# Designing a minibinder for a Bacillus response regulator

The target is a LytR/AlgR family response regulator transcription factor from Bacillus.

Target sequence: MNKLKVMILESDISDLYRLVNLVNSISELELVFATTRAEELLKEINTNKFDIAILDLSISNTYGFEVAEFLTINYPNVKIIFISSYIEFGIRAYKYYPEDYLVKPINVFRLNQTVKRIMSHAFNFYKSKKIVIKNKGLSKFIDIEDINYIEKKKDNTKIHLVNEEIIGAPGA

Starting binder sequence: SELERQVEHLLGILYNLASDRGLEDKFFEFARDFVAEVDGDDDDLSDEEVLMKILELVRNGEVDEEQMERFAERFVEFLKSQ

Predicted structure:
Amino acid sequence: MNKLKVMILESDISDLYRLVNLVNSISELELVFATTRAEELLKEINTNKFDIAILDLSISNTYGFEVAEFLTINYPNVKIIFISSYIEFGIRAYKYYPEDYLVKPINVFRLNQTVKRIMSHAFNFYKSKKIVIKNKGLSKFIDIEDINYIEKKKDNTKIHLVNEEIIGAPGA
Amino acid sequence: SELERQVEHLLGILYNLASDRGLEDKFFEFARDFVAEVDGDDDDLSDEEVLMKILELVRNGEVDEEQMERFAERFVEFLKSQ
Repeated sequence: MNKLKVMILESDISDLYRLVNLVNSISELELVFATTRAEELLKEINTNKFDIAILDLSISNTYGFEVAEFLTINYPNVKIIFISSYIEFGIRAYKYYPEDYLVKPINVFRLNQTVKRIMSHAFNFYKSKKIVIKNKGLSKFIDIEDINYIEKKKDNTKIHLVNEEIIGAPGA
Repeated sequence: SELERQVEHLLGILYNLASDRGLEDKFFEFARDFVAEVDGDDDDLSDEEVLMKILELVRNGEVDEEQMERFAERFVEFLKSQ
């Protein structure tokens, strides 16, 4: 059984213990490090392989964002889950490409929902199988399953549908 | 693009915040209003299609970071008012 390895940064010790208990209750996860201090987490990141970082975002410090920036640059395959008491930090969190942003209090069902998404390689709440082209100022949405083949020309693309319709797209 | 990838995550965050509160329909209503403001009224976009349209507008440079952040701020303020 391949468990996802988790590390936790949470500056409030009571919240850290709650998170540790939540992670330990999810059979697909293996907690490998948990700390209240960003510097301790950064040292451990360089020493061990991790799959998931759970990072709190607090009004009183910048630790969660600092670690997220480090991970985005140096360990882009690590999945980031933000947690916070504040909904508004979500607006700035997107710049770090998180898998999710969870508002406290966090229960096991909500965290497990995120874990299932990560394990299924689902990237978001939508799974689009369509392409969008602009044709004479109108947007056309084409289901990939409806595409028979694509004929590429130097400055022109023709999309041949299984119903024999042909849709022109300017450019390549 | 870098902005397109970031916007994909922003939309995901906003959707999940809405979903946690049973307000998914409102999220898509705000998204449709945003598309109509930028690109004019395209009828009959599904929930998935409206999000793909936003990403396309970002990819084409018709929507910038400031516009997306204003959209996010409006929606977060709505969520806080609930």

Every structure and binding outcome here is a computational prediction, not a measurement.

## Helix 1 and its neighbours

What does p.Leu10Val + p.Leu11Gln + p.Glu65Tyr do to the starting binder?

In the binder's helix 1, Leu10 rests against target Tyr94, while Leu11 has no lasting contact. Glu65, in helix 4, hydrogen-bonds to target Tyr94 and forms a salt bridge with target Lys95. Predicted binding is greatly reduced, so the starting design stays. The variant cannot be placed reliably on the target. Shortening Leu10 and removing the charge of Glu65 may both undermine the grip around target Tyr94.

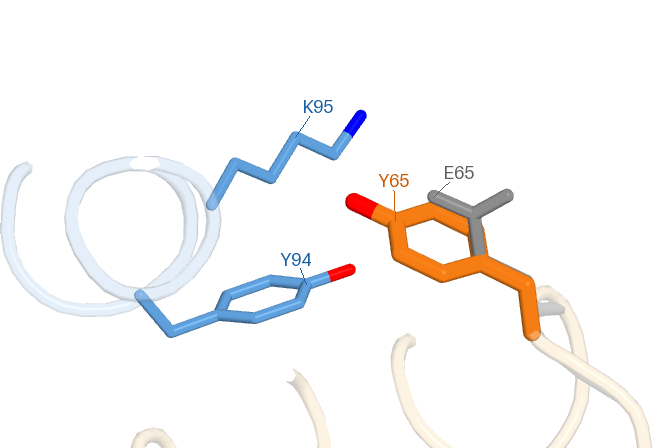
The p.Glu65Tyr variant laid onto the earlier pose by target Tyr94 and Lys95, with the old side chain gray, the new one orange and target residues blue. Each close-up shows one of several predicted models, with close polar atoms joined by dashes; a bond that most other predictions lack is treated as absent in the text.

How does p.His9Tyr + p.Ser19Arg + p.Met52Glu fare?

His9 lies against target Tyr97 and Pro98 and hydrogen-bonds to the former's backbone. Ser19 has no regular partner, and Met52, in helix 3, grazes target Ser128 and Phe141. Predicted affinity increases, making this the best design so far. The binder shifts, and Tyr9 contacts target Tyr94, Tyr97 and Pro98. Glu52 hydrogen-bonds to target Tyr126, and Arg19 brushes target Gln113. A larger ring plausibly suits the tyrosine-rich patch, though any of the three changes could contribute.

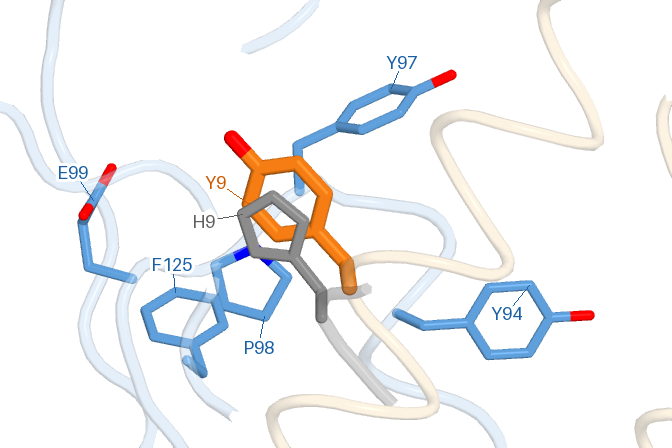
p.His9Tyr with target Tyr94, Tyr97 and Pro98.

What follows from p.Ile13Phe + p.Glu52Val?

Ile13 sits among target Gly90, Ala93, Tyr94 and Tyr101, and Glu52 bonds to target Tyr126. The variant is predicted to bind far more weakly and is dropped. Phe13 meets target Gly90, Ile91 and Tyr101 in a shifted pose, Val52 finds no partner, and binder Val76 loses target Glu88. The ring may be too bulky for this hollow.

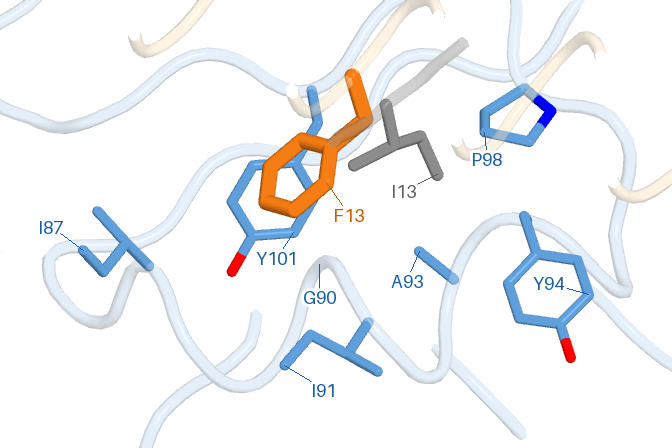
p.Ile13Phe with target Gly90, Ala93, Tyr94 and Tyr101.

What is the effect of p.Glu8Leu + p.Leu79Phe?

Glu8 skims target Asn124, and Leu79, in helix 4, skims target Ile87. The pair badly underperforms in silico and is discarded. Yet as the binder moves, Leu8 reaches target Phe123 and Phe125, binder Leu11 gains target Phe125, and Phe79 presses on target Ile87. These added contacts do not explain the loss.

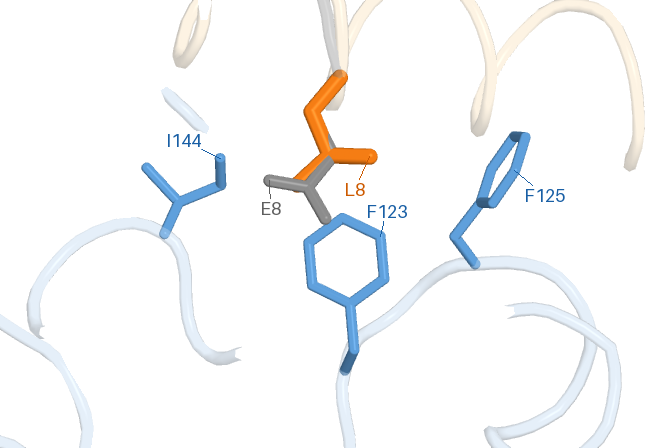
p.Glu8Leu by target Phe123 and Phe125, with the old binder laid onto the new pose.

How does the binder respond to p.Arg21Pro + p.Glu48Asn?

Arg21, in helix 1, lightly touches target Ile87 and Val103, while Glu48, in helix 3, has no consistent contact. Predicted affinity decreases, so neither change is kept. Pro21 loses touch with the target, and Asn48 only grazes target Tyr126. Proline lacks a backbone NH and may distort this part of the helix.

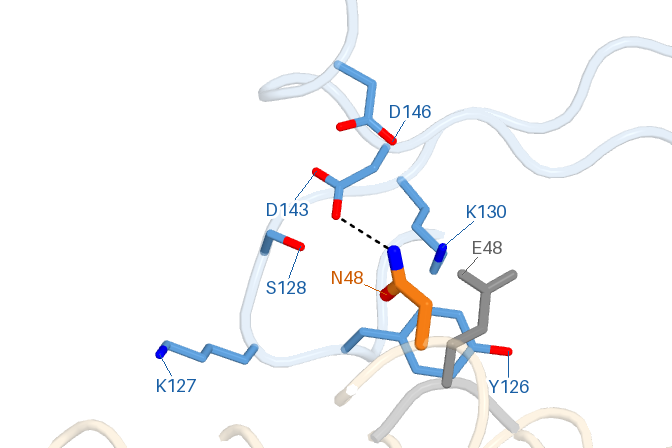
p.Glu48Asn near target Tyr126, Lys127 and Ser128.

## Helices 1 and 4 and the surrounding surface

What happens with p.Glu8Pro + p.Val76Ile?

Glu8 has only its faint contact with target Asn124, while Val76, in helix 4, covers target Ile87, Glu88 and Ile91. Predicted binding is improved, and this becomes the best design so far. Ile76 keeps the same partners, perhaps filling the space between them better. Pro8 and Tyr9 meet target Phe123, Leu11 gains target Phe125, and Glu69 gains target Ile91. Meanwhile, Glu65 loses its bond to target Tyr94, and Ala72 eases off target Ile91. Neither substitution can be credited alone.

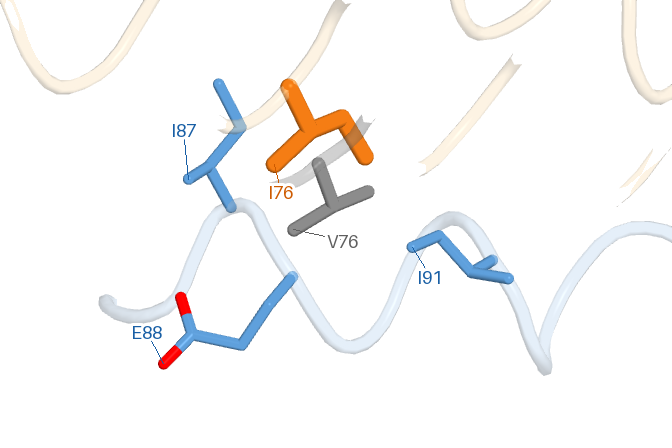
p.Val76Ile with target Ile87, Glu88 and Ile91.

Does p.Tyr9Phe + p.Arg19Glu alter predicted binding?

Tyr9 contacts target Tyr94, Tyr97, Pro98 and Phe123, and Arg19 now pairs with target Asp146. The combination is predicted to be deleterious and is rejected. Phe9 retains only target Tyr97 and Pro98, and Glu19 has no partner. The charge reversal removes a salt bridge, which may account for some of the loss.

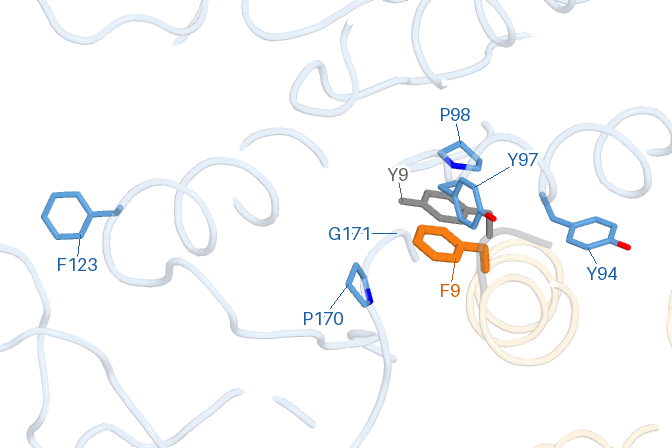
p.Tyr9Phe with target Tyr94, Tyr97, Pro98 and Phe123.

What comes of p.Glu48Ile + p.Glu65Asp?

Glu48 brushes target Tyr126 and Lys130, and Glu65 forms its salt bridge with target Lys95. Predicted affinity decreases sharply, and the best design so far stands. Ile48 finds target Ile131 in an altered pose, but Asp65 touches nothing consistently. Binder Pro8, Leu11 and Glu69 lose target Phe123, Phe125 and Tyr94, respectively. Aspartate keeps the charge but may be too short to reach the lysine.

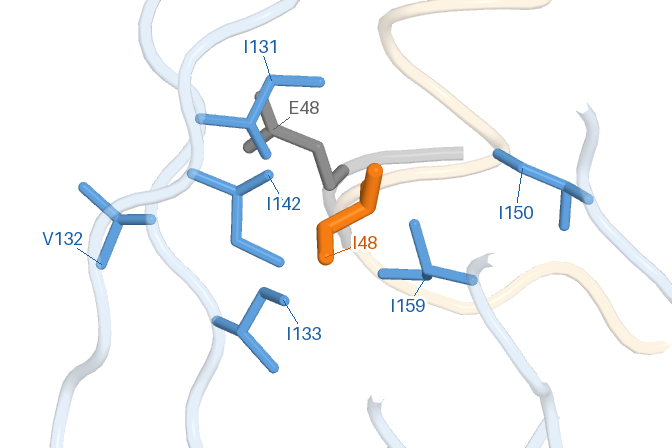
p.Glu48Ile near target Ile131 and Val132, with the old binder laid onto the new pose.

How does p.Leu11Met + p.Ile13Met + p.Lys80His compare?

Leu11 leans on target Phe125, Ile13 on target Ala93, Tyr94 and Tyr101, and Lys80, in helix 4, on target Ile87. Predicted binding is much reduced, so all three are set aside. His80 adds a hydrogen bond to target Glu88, but Met11 hardly reaches target Phe125. Met13 contacts target Gly90 and Tyr101, and both it and binder Tyr9 lose target Tyr94. As in the step with Phe13, the hollow seems to prefer isoleucine's compact, branched shape.

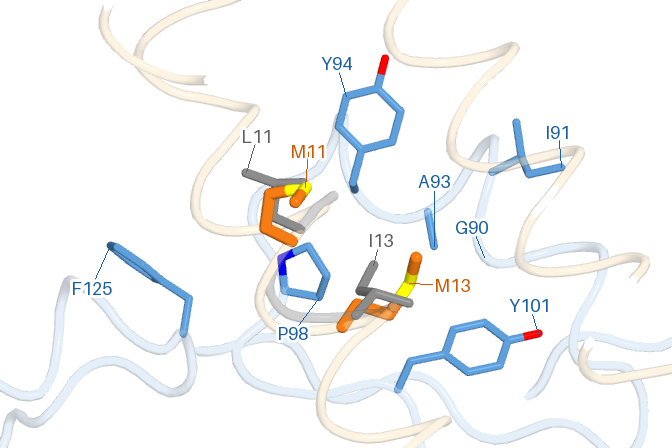
p.Ile13Met and p.Leu11Met with target Gly90, Tyr94, Tyr101 and Phe125.

What results from p.Leu11Phe + p.Asp20Gln + p.Glu52Val?

Leu11 contacts target Phe125, Asp20 in helix 1 forms a salt bridge with target Arg110, and Glu52 now lacks a stable partner. The variant underperforms in silico and is not kept. The pose changes, bringing binder Ala72 against target Ile91, while Phe11 and Val52 make no lasting contact. Neutral Gln20 still touches target Arg110 but cannot pair with its charge, a plausible cost.

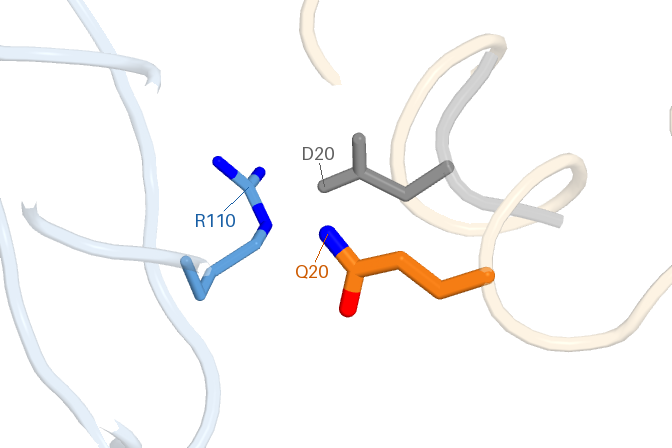
p.Asp20Gln with target Arg110.

Where does p.Glu2Lys + p.Ala72Gly lead?

Glu2, at the start of helix 1, hydrogen-bonds to target Tyr97, and Ala72, in helix 4, just reaches target Ile91. This variant is predicted to bind more tightly and becomes the best design so far. Lys2 and Gly72 only graze those partners, and binder residues 8, 9 and 11 release target Phe123 and Phe125. Binder Gln6 gains a hydrogen bond to the backbone of target Lys95. That might reflect better seating, but the contacts do not clearly explain the gain.

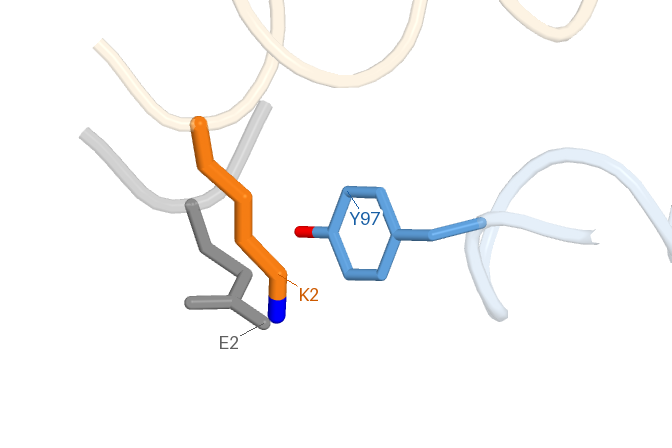
p.Glu2Lys with target Tyr97.

## Around target Ile91, Tyr94 and Tyr126

What does p.Leu10Pro + p.Leu51Gln + p.Glu73Arg do?

Leu10 lies on target Ile91 and Tyr94, Leu51 in helix 3 on target Tyr126, and Glu73 in helix 4 on target Ile91. Predicted affinity falls steeply, and the variant is discarded. No dependable binding arrangement emerges. Proline probably disrupts helix 1 while removing a central hydrophobic side chain, though the other changes may also hurt.

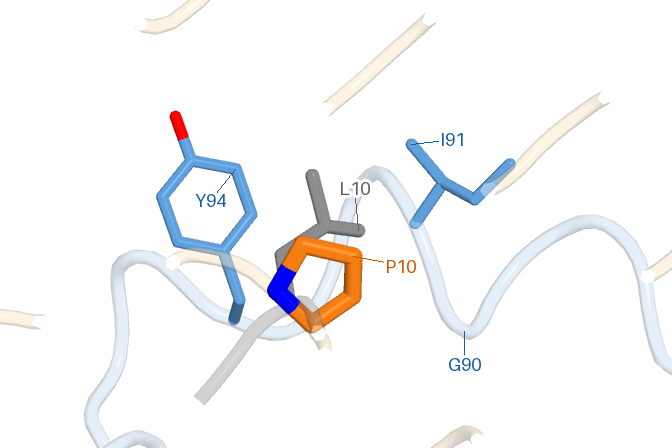
p.Leu10Pro with target Gly90, Ile91 and Tyr94.

How does p.Phe28Val + p.Glu48His turn out?

Phe28, in helix 2, rests on target Tyr126, and Glu48 has no regular contact. Predicted binding is essentially unchanged, so the best design so far is retained. Neither new residue holds on to the target, while binder Tyr9 regains target Phe123. The ring at position 28 appears dispensable for binding.

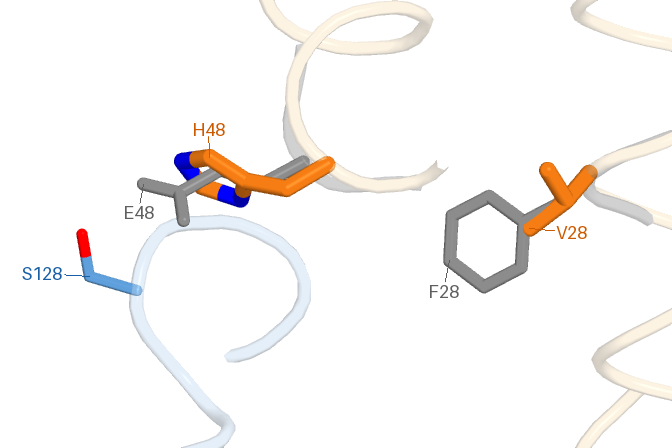
p.Glu48His and p.Phe28Val with target Ser128, the old binder laid onto the new pose.

What changes with p.Leu10Asn + p.Glu48Ile?

Leu10 spans target Ile91 and Tyr94, while Glu48 remains unpartnered. The variant is predicted to bind more weakly and is dropped. Asn10 keeps only target Tyr94, and binder Gln6 loses target Lys95. Ile48 reaches target Val132 and Phe141, Ile13 gains target Gly90, and Glu65 bonds to target Tyr94 again. These gains apparently cannot offset a polar residue in the hydrophobic centre.

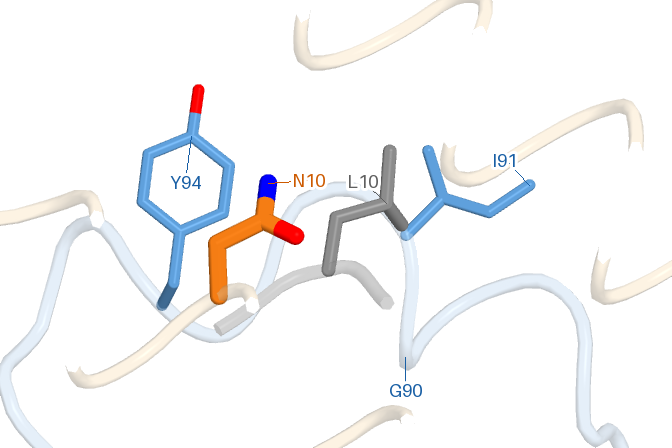
p.Leu10Asn with target Gly90, Ile91 and Tyr94.

What is predicted for p.Ile13Arg + p.Glu73Lys + p.Ile76Phe?

Ile13 nestles against target Ala93, Tyr94 and Tyr101. Glu73 touches target Ile91, and Ile76 covers target Ile87, Glu88 and Ile91. The set is predicted to be strongly deleterious and is rejected. The complex has no trustworthy pose. Burying a long, charged arginine is probably costly, and Phe76 may add crowding.

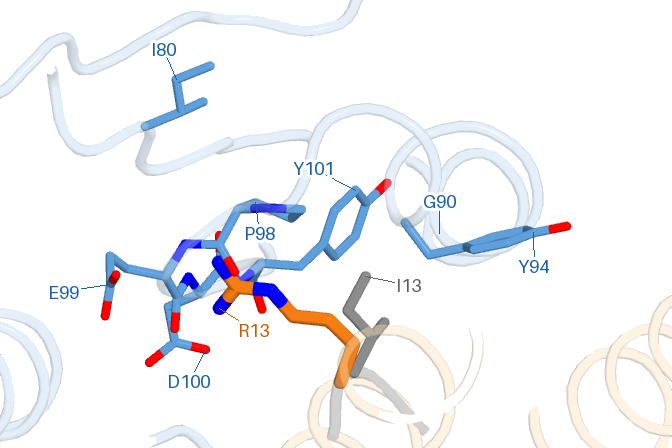
The p.Ile13Arg variant laid onto the earlier pose by target Gly90, Tyr94, Pro98 and Tyr101.

How does p.Tyr9Phe + p.Leu17Ile perform?

Tyr9 contacts target Tyr94, Tyr97 and Pro98, and Leu17, in helix 1, contacts target Ile87. The pair is predicted to be roughly neutral and is not adopted. Phe9 keeps all three partners and adds target Phe123, while Ile17 adds target Tyr101 and Val103. Binder Pro8, Leu11 and Arg21 also gain contacts. The hydroxyl of Tyr9 seems unnecessary, which hints that Glu19 lay behind the earlier loss with Phe9.

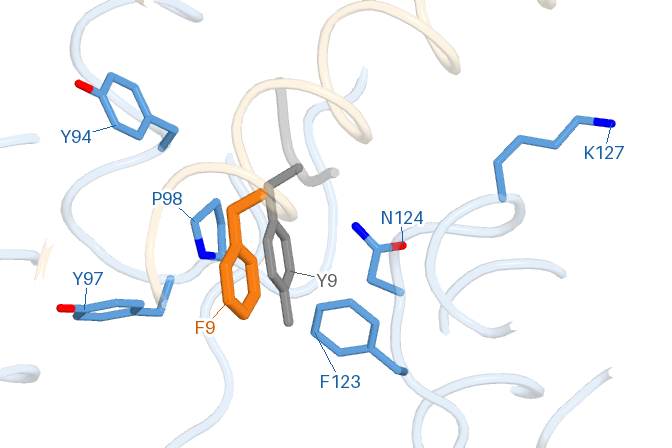
p.Tyr9Phe with target Tyr94, Tyr97, Pro98 and Phe123.

## The interface as a whole

The best design overall carries p.Glu2Lys + p.Glu8Pro + p.His9Tyr + p.Ser19Arg + p.Met52Glu + p.Ala72Gly + p.Val76Ile. It is predicted to bind far more tightly than the starting binder, with a confidently modelled interface.

Final binder sequence: SKLERQVPYLLGILYNLARDRGLEDKFFEFARDFVAEVDGDDDDLSDEEVLEKILELVRNGEVDEEQMERFGERFIEFLKSQ

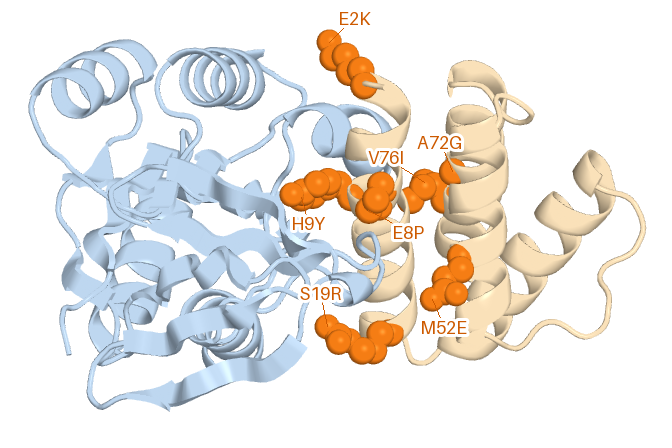
The whole final complex, with the target pale blue, the binder pale orange and side chains that differ from the start as orange spheres.

Because every step combines substitutions, preferences at single positions are inferences. The predictions favor binder helices 1 and 4 covering the target's hydrophobic surface from Ile87 to Tyr101. At its centre, they favor an aromatic ring at binder position 9, leucine at 10, isoleucine at 13 and 76, and leucine or isoleucine at 17.

Around that centre, they favor binder Asp20 facing target Arg110, and the long acidic side chains of Glu65 and Glu69 facing target Lys95. Binder Gln6 adds a hydrogen bond to that lysine's backbone.

The predictions disfavor smaller or polar residues at position 10, bulky, flexible or charged ones at 13, and loss of the salt bridges at 20 and 65. Proline is accepted at 8 but appears in weaker predicted binders at 10 and 21. Extra contacts with target Phe123, Phe125 or Phe141 do not reliably raise predicted affinity, and are not worth disturbing the centre to gain.